Substitutions in a minibinder against a Nocardioidaceae serine acetyltransferase

The target is serine acetyltransferase from Nocardioidaceae.

Target sequence: MVTPSSDAPSFRDLVFSDYARYRPGARQGWLHVLLRVPSVPGLLASLLLRSQQCLFRSGHVTAAHSLRTLGNVLVGADFGAGMQVGRGFMLAHPVGVTIGFGLVIGDDVTFAGGVTCAARHYDARPGREQEFATIGDGVLIGANAVLVGGVTIGRNAVVGANSVVLSDVPEDAVVMGSPARRVGTREDAS

Starting binder sequence: MSREELIARLKELSKEEHRLIDRYIAAIIRAMQGDEEGKAEANRLADEEDRVSAEIDRVVEELQ

Folding the sequences together gives this model.
Amino acid sequence: MVTPSSDAPSFRDLVFSDYARYRPGARQGWLHVLLRVPSVPGLLASLLLRSQQCLFRSGHVTAAHSLRTLGNVLVGADFGAGMQVGRGFMLAHPVGVTIGFGLVIGDDVTFAGGVTCAARHYDARPGREQEFATIGDGVLIGANAVLVGGVTIGRNAVVGANSVVLSDVPEDAVVMGSPARRVGTREDAS
Amino acid sequence: MSREELIARLKELSKEEHRLIDRYIAAIIRAMQGDEEGKAEANRLADEEDRVSAEIDRVVEELQ
Repeated sequence: MVTPSSDAPSFRDLVFSDYARYRPGARQGWLHVLLRVPSVPGLLASLLLRSQQCLFRSGHVTAAHSLRTLGNVLVGADFGAGMQVGRGFMLAHPVGVTIGFGLVIGDDVTFAGGVTCAARHYDARPGREQEFATIGDGVLIGANAVLVGGVTIGRNAVVGANSVVLSDVPEDAVVMGSPARRVGTREDAS
Repeated sequence: MSREELIARLKELSKEEHRLIDRYIAAIIRAMQGDEEGKAEANRLADEEDRVSAEIDRVVEELQ
């Protein structure tokens, strides 16, 4: 007998958690979500991301790849298969967002437009496996930021627009620049 | 090396690192598109960025 053990959020739970980020305080429901898709570009991107995530987790890899192509065409974003994205993910402007395989994103994370999450190395040597960022809960990634390699972005951190992150970012830190350097602390970290 | 010479060195290294990162991001974009020359370039620039970053750290340490 197989005992299901799943505290993992369902597709519905993930979509509704994302919807709440775009429409705080709005009534939850599939009709409410679907009526907003044409007018909220980030919501369409979230639906495609969650659908791709669900299909990949279910072993429907070809279908997940088809949705990746559809995302490129419909919203101008590229979502790598195998990424792990927590609840309440918001793509404020999905155009130009590129997320590689293996990205781990916590709850309530926000990406602005043009965010790229990439590997540091592309030579596939043993011991230099491609690693992607791990992004803690509540992180905000500014427009056109680039996260390179297996960096850890601590919870509640802020990555400034146009920043290139090449090393770990502490919890609650504000970083900016190319390469990104700490310039402050998020107000609620005190 | 004098403090003034170290500061001047740091400014030059920072400029070099910034230009290097610009090239590195461009190579990464090509690599993500499957360009084999882009992949090779990204790998080389990653190694060079490690080298420049380490030298910057060394100069900063001397200024403290």

All structures and outcomes below come from a prediction model, and real binding may differ.

(1) The variant p.Ile29His changes a residue in the binder's first helix that has no steady contact with the target. The predicted effect is strongly positive, and the variant becomes the running best. His29 rests against Thr116 on a target strand. A flat, partly polar ring probably suits the neighbourhood of a threonine, which offers both a methyl and a hydroxyl group.

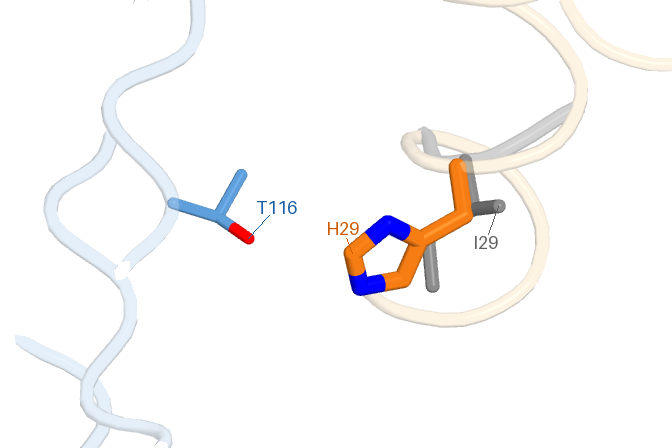
Close-up of p.Ile29His with target Thr116, showing the old side chain in gray, the new one in orange and the target in blue. Each close-up shows one of several predicted models, with close polar atoms joined by dashes; only those that persist from model to model count as bonds in the text.

(2) Binder Ile25, one helical turn earlier, lies against target Val146 and Val164. With p.Ile25Met, the modelled interface deteriorates sharply, and the running best stands. Met25 finds no steady partner, the binder shifts, and its Met32 loses target Ala118. Methionine is also hydrophobic, so the difficulty is probably shape: a long, flexible chain may fit these valines less well than a compact, branched one.

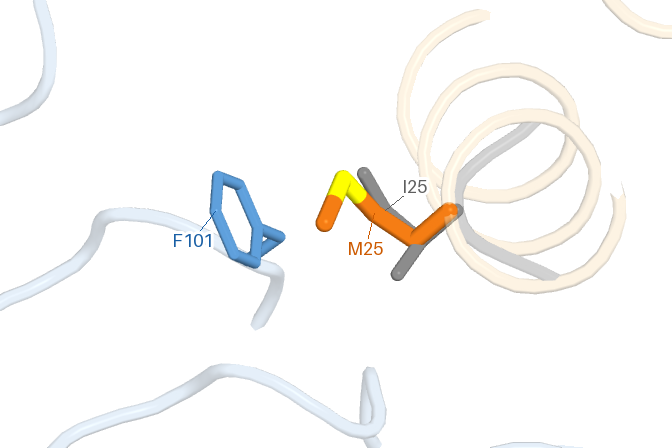
Close-up of p.Ile25Met with target Phe101, the old binder superimposed on the new pose.

(3) In p.Glu17Leu, the binder's first helix gives up a glutamate that touches target Pro179 and forms a salt bridge with Arg181. By the model, this variant is much less likely to bind, and it is discarded. It cannot be placed on the target with confidence. Leucine could in principle cover a proline but cannot pair with an arginine, which suggests that the charge matters.

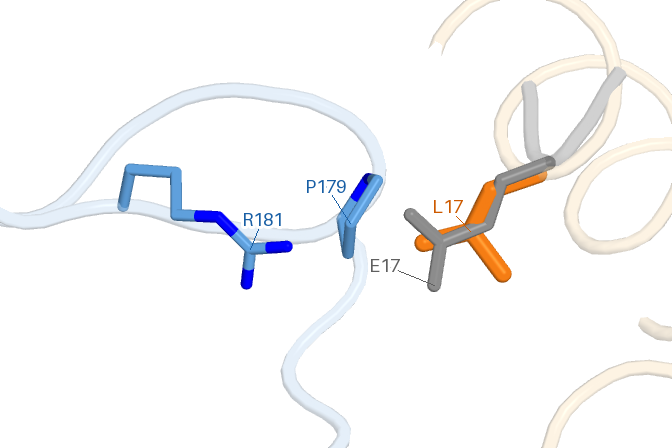
Close-up of p.Glu17Leu with target Pro179 and Arg181, superimposed on the earlier pose.

(4) The variant p.Ile25Tyr + p.His29Ala + p.Asn43Asp alters both helices. Binder Ile25 contacts target Val146 and Val164, His29 contacts Thr116, and Asn43 lies against Tyr122 and Asp123 while hydrogen bonding to the Tyr122 backbone. The result is far inferior by the score and is dropped. No reliable pose emerges. Crowding by tyrosine, loss of the histidine contact and a new acid beside target Asp123 could each contribute.

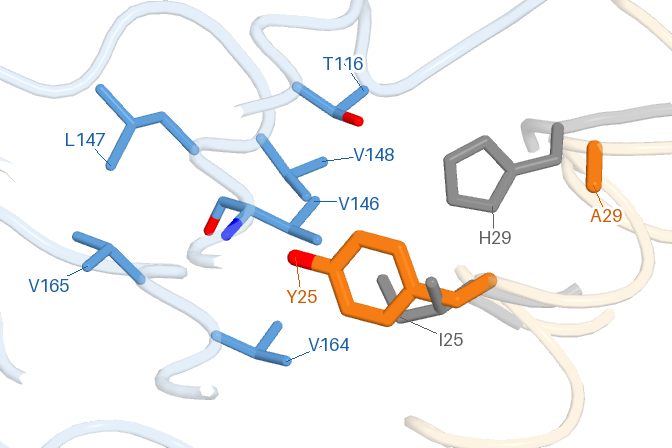
Close-up of p.Ile25Tyr and p.His29Ala with target Thr116, Val146, Val148 and Val164, superimposed on the earlier pose.

(5) Both substitutions in p.Asn43Asp + p.Asp47Gln fall in the binder's second helix, where Asn43 meets target Tyr122 and Asp123, and Asp47 forms a salt bridge with Arg128. The predicted effect is strongly negative, so neither is kept. The binder's placement becomes uncertain. In effect, a negative charge moves from beside an arginine to beside an aspartate, plausibly exchanging attraction for repulsion.

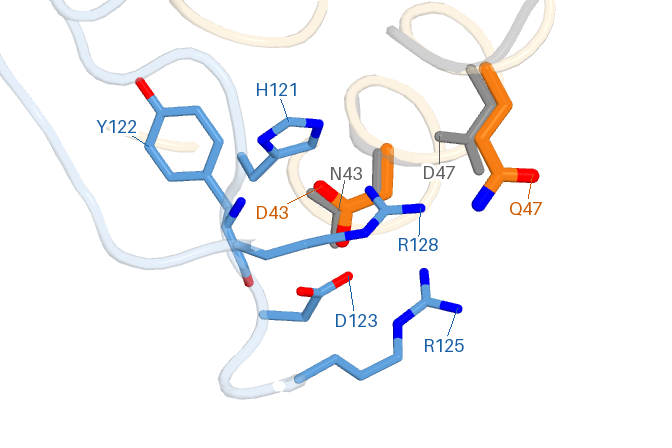
Close-up of p.Asn43Asp + p.Asp47Gln with target Tyr122, Asp123 and Arg128, superimposed on the earlier pose.

(6) The variant p.Glu17Val + p.Asp22Glu + p.Ala42Leu replaces binder Glu17, the partner of target Pro179 and Arg181; Asp22, which has no steady contact; and Ala42, which touches target Tyr122. The modelled interface deteriorates greatly, leaving the running best unchanged. There is no dependable pose to inspect. Losing Glu17 may be explanation enough, given variant 3, although leucine could also crowd the tyrosine.

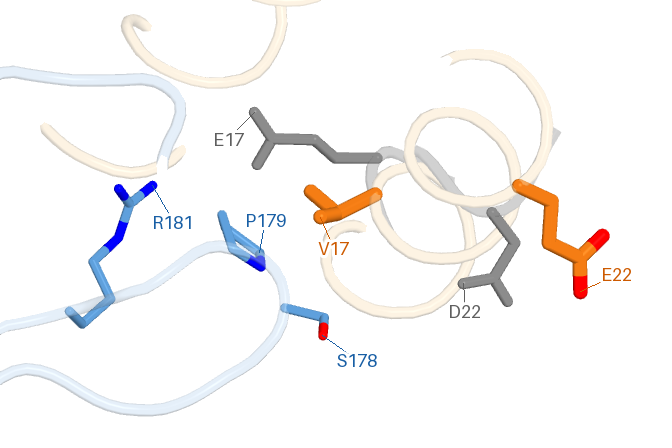
Close-up of p.Glu17Val and p.Asp22Glu with target Ser178, Pro179 and Arg181.

(7) Binder His18 hydrogen bonds to the backbone of target Ser178, while Met32 reaches across target Thr98, Thr116, Ala118 and Tyr122. The variant p.His18Gln + p.Met32Thr is inferior by the score and is not retained. Gln18 only grazes Ser178, and Thr32 makes marginal contact with Thr98, Ala118 and Tyr122. Threonine seems too short to span this patch, but the cost cannot be divided between the substitutions.

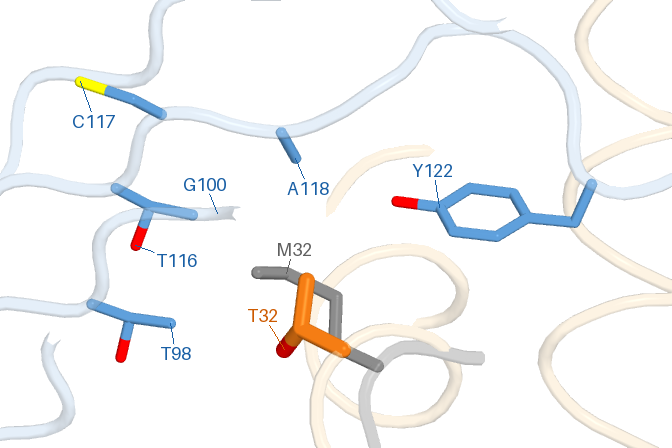
Close-up of p.Met32Thr with target Thr98, Thr116, Ala118 and Tyr122.

(8) In p.Tyr24Lys + p.Ile25Val + p.Glu49Lys, the binder residues replaced are Tyr24, which touches target Val148 and hydrogen bonds to the Arg120 backbone; Ile25, on Val146 and Val164; and Glu49, which pairs with Arg120 and touches Leu166. The model finds this variant far less likely to bind, and it is set aside. Its pose is unresolved. The lysines would bring positive charge near target Arg120 and remove a ring and a salt bridge, making them likelier causes than the conservative valine.

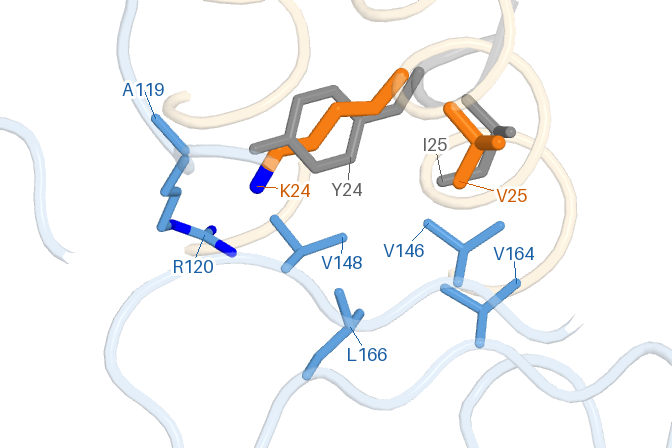
Close-up of p.Ile25Val and p.Tyr24Lys with target Arg120, Val146, Val148 and Val164, superimposed on the earlier pose.

(9) The substitution p.Asp47Met changes only the binder's salt-bridge partner for target Arg128. Its predicted effect is large and negative, and Asp47 stays. The model no longer settles on a position for the binder. Since uncharged glutamine here also accompanied a large decline in variant 5, this arginine-rich target loop appears to need an acid opposite it.

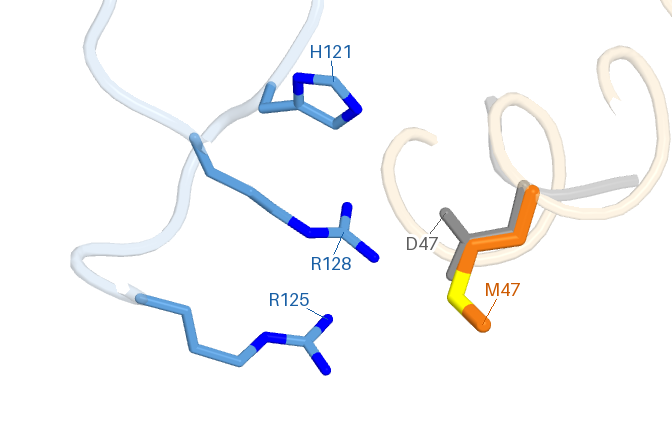
Close-up of p.Asp47Met with target His121, Arg125 and Arg128, superimposed on the earlier pose.

(10) The variant p.Glu17Gly + p.Ala42Val revisits binder Glu17, at target Pro179 and Arg181, and Ala42, at target Tyr122. By the score it is far inferior to the running best, which remains in place. Gly17 has no steady contact. Val42 still touches Tyr122, but binder Met32 no longer does. The missing salt bridge is a likely cause, perhaps compounded by glycine's low helix propensity or by valine's extra bulk.

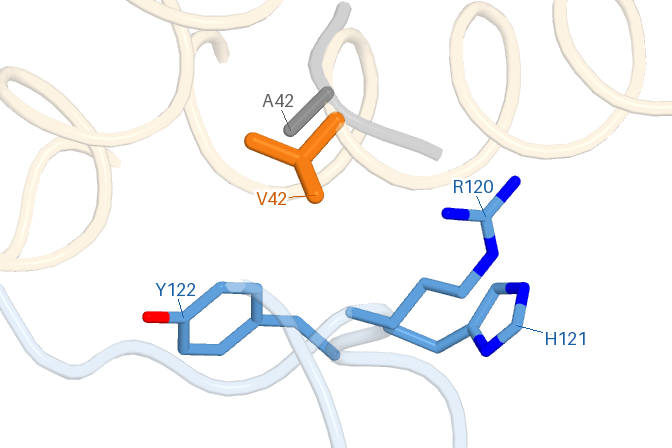
Close-up of p.Ala42Val with target Arg120, His121 and Tyr122.

(11) With p.Asp22Ser, the first helix exchanges a residue that has no steady target contact. The predicted effect is essentially neutral, and the running best keeps Asp22. Ser22 likewise stays clear of the target. This acid, unlike those in salt bridges with target arginines, seems dispensable.

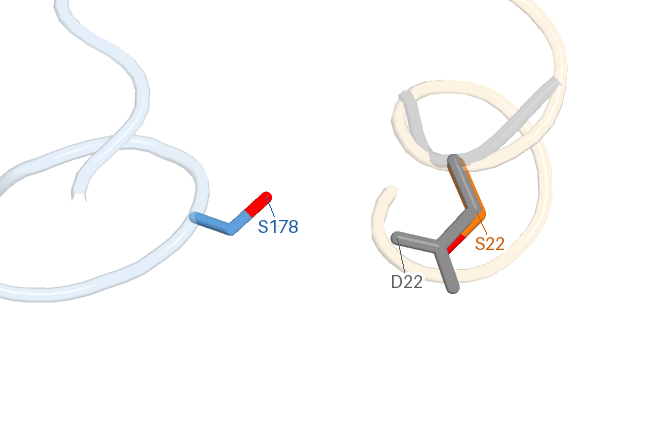
Close-up of p.Asp22Ser with target Ser178.

(12) The variant p.Glu17Gln + p.Ile21Val + p.Ala31Asp runs along the first helix. Binder Glu17 engages target Pro179 and Arg181, Ile21 lies on Val164, Leu166 and Pro179, and Ala31 touches Tyr122. Binding becomes much less likely by the model, and the variant is dropped. No trustworthy pose is found. Glutamine keeps glutamate's shape without its charge, again pointing to the salt bridge, though an aspartate against the tyrosine ring may also be unfavorable.

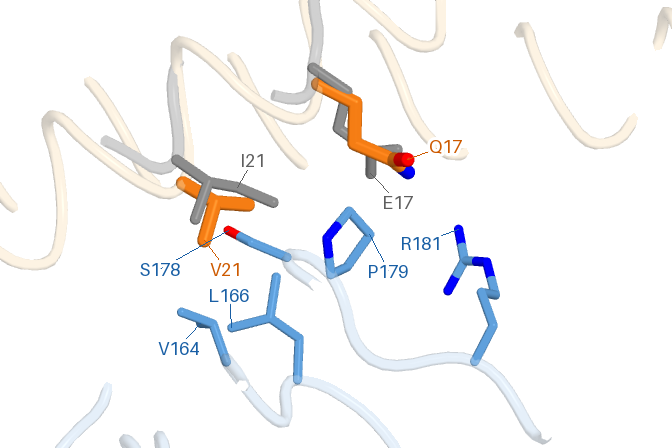
Close-up of p.Ile21Val and p.Glu17Gln with target Val164, Leu166, Pro179 and Arg181, superimposed on the earlier pose.

(13) In p.Ile21Val + p.Val60Glu, binder Ile21 is the residue on target Val164, Leu166 and Pro179, whereas Val60, late in the second helix, has no steady contact. The modelled interface improves, and both substitutions enter the running best. Val21 keeps Val164 and Pro179 and trades Leu166 for Ser178, while binder Ile28 gains contact with target Tyr122. Glu60 remains off the interface. The shorter side chain may let the helix settle differently, but an indirect contribution from Glu60 cannot be excluded.

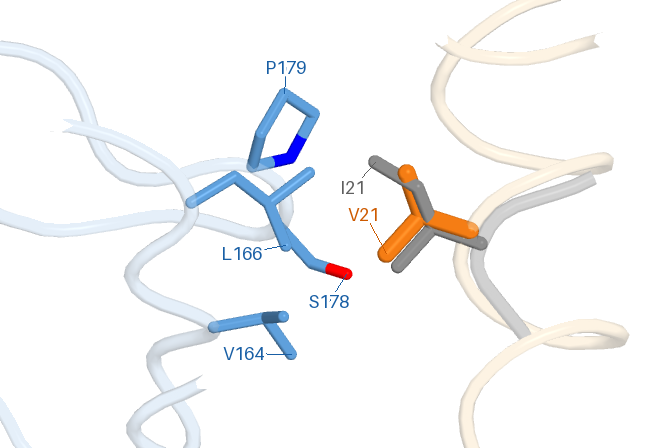
Close-up of p.Ile21Val with target Val164, Leu166, Ser178 and Pro179.

(14) The substitution p.Glu55Gln neutralizes a second-helix residue with no steady target contact. The variant is about level with the running best by the score and is not adopted. Gln55 also lacks a partner, so charge at this distance from the target probably matters little.

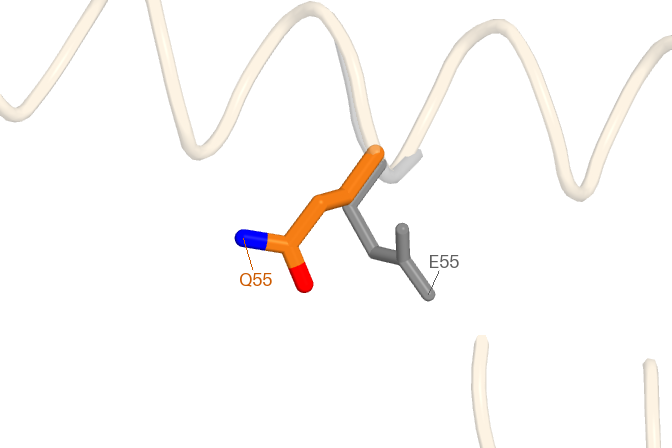
Close-up of p.Glu55Gln, with no target residue near enough to be drawn.

(15) The variant p.Asn43Asp + p.Ala46Ile + p.Glu49Met alters successive turns of the second helix. Binder Asn43 touches and hydrogen bonds to target Tyr122 and Asp123. Ala46 lies against Arg120 and hydrogen bonds to it through its own backbone, and Glu49 pairs with Arg120 and touches Leu166. A strongly negative effect is predicted, and nothing is carried forward. The binder has no well-defined placement. Repulsion from target Asp123, crowding of Arg120 and the lost salt bridge are all plausible reasons.

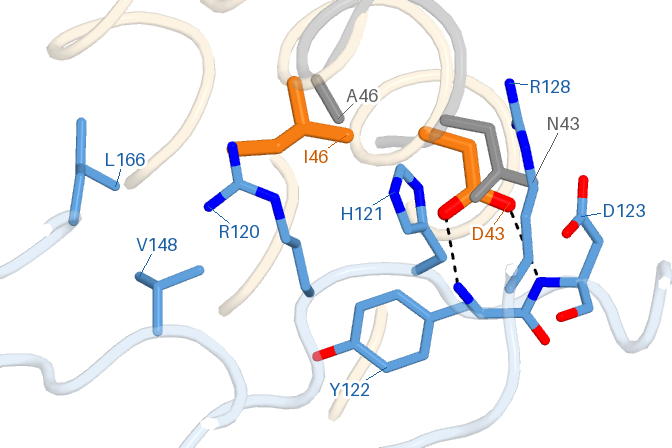
Close-up of p.Asn43Asp and p.Ala46Ile with target Arg120, Tyr122 and Asp123.

(16) In p.Ser14Arg + p.Ile25Val + p.Ala26Pro, all in the first helix, binder Ser14 and Ala26 have no steady contacts, and Ile25 lies on target Val146 and Val164. This variant is superior by the score and becomes the running best. Arg14 rests against target Arg181 despite their like charges, Val25 retains only Val164, and Pro26 has no steady partner. Binder Ile28 loses target Tyr122. These contacts do not readily explain the gain, particularly as proline usually strains a helix. Arginines can stack, and nearby binder Glu17 might offset the repulsion, but no substitution can be credited alone.

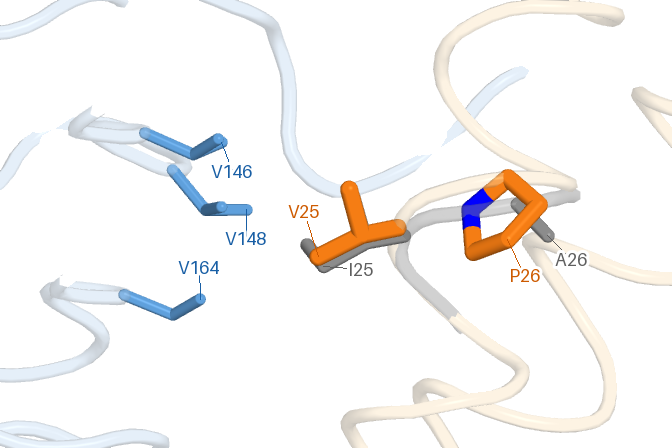
Close-up of p.Ile25Val and p.Ala26Pro with target Val146, Val148 and Val164.

(17) The variant p.Arg14Val + p.Met32Asp + p.Asn43Asp replaces binder Arg14, at target Arg181; Met32, on Thr98, Thr116, Ala118 and Tyr122; and Asn43, at Tyr122 and Asp123. The modelled interface deteriorates severely, and the running best is retained. Val14 has no steady contact, and Asp32 keeps only a hydrogen bond to Tyr122. Asp43 touches target His121 and Tyr122 and bonds to the loop backbone, but sits near the like charge of Asp123. Binder Asp47 exchanges its Arg128 salt bridge for a hydrogen bond to His121. The new hydrogen bonds apparently cannot compensate for the lost packing and poorer charge pairing.

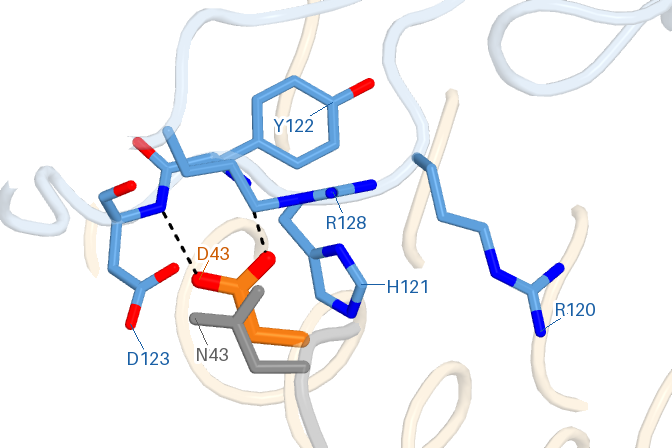
Close-up of p.Asn43Asp with target His121, Tyr122, Asp123 and Arg128.

(18) In p.Arg14Lys + p.Ala46Gly, the binder residues concerned lie against target Arg181 and Arg120, respectively. The variant is less likely to bind, by the model, and is not kept. Lys14 has no steady contact, and Gly46 preserves the backbone hydrogen bond to Arg120 but loses the packing. Lysine lacks arginine's flat end group, and glycine removes a methyl group and may loosen the helix, so either could account for the decline.

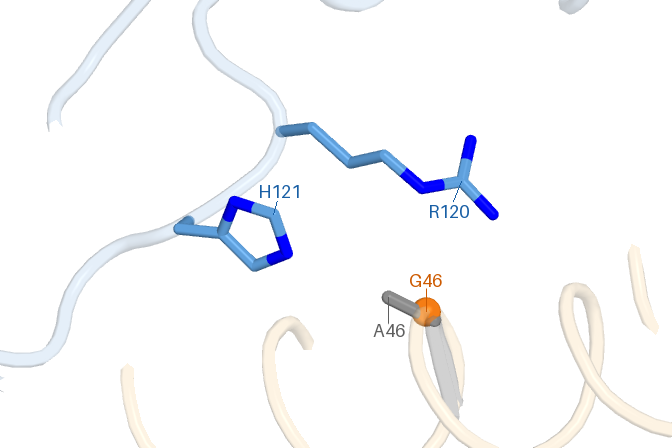
Close-up of p.Ala46Gly with target Arg120 and His121.

The best design overall is variant 16, which carries p.Ser14Arg + p.Ile21Val + p.Ile25Val + p.Ala26Pro + p.Ile29His + p.Val60Glu. It is far superior to the starting design by the score, and its interface is predicted with confidence. The largest step came from His29, although its contact with target Thr116 is not among the steady contacts of this final model.

Final binder sequence: MSREELIARLKELRKEEHRLVDRYVPAIHRAMQGDEEGKAEANRLADEEDRVSAEIDRVEEELQ

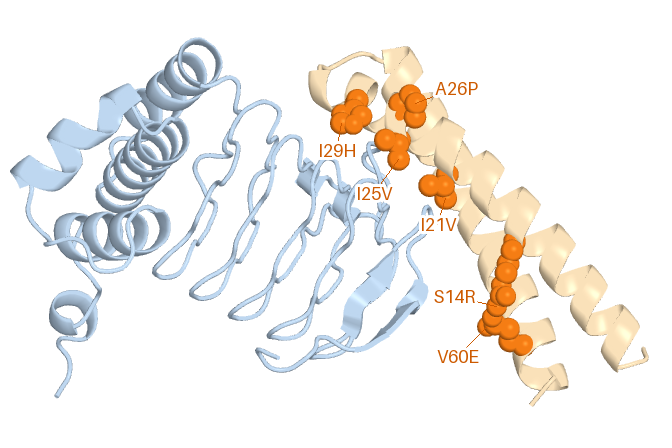
The whole final complex, with the target in pale blue, the binder in pale orange and the side chains that differ from the start as orange spheres.

For this target, the predictions favor acids facing its arginines: binder Glu17 at Arg181, Asp47 at Arg128, and Glu49 and Asp50 at Arg120. Single substitutions support the first two, whereas Glu49 changed only in combination and Asp50 is untested. Next to target Asp123, they favor neutral Asn43, since every variant with aspartate there is much poorer, albeit always alongside other changes.

Over target Val164 and its neighbours, the predictions favor compact, branched hydrophobic residues at binder positions 21 and 25, with Tyr24 and Ile28 covering target Val148. The best design also retains the long Met32 across the target patch from Thr98 to Tyr122, His18 at the Ser178 backbone, and small alanines at positions 31, 42 and 46 against the target's Arg120 to Tyr122 loop. Histidine is preferred to isoleucine at binder position 29, and arginine, more tentatively, is favored at 14. The changes to avoid, by the model, are removing the salt-bridging acids, placing long or bulky residues at 25 and, on evidence from combined substitutions, shortening Met32 or putting lysines near target Arg120.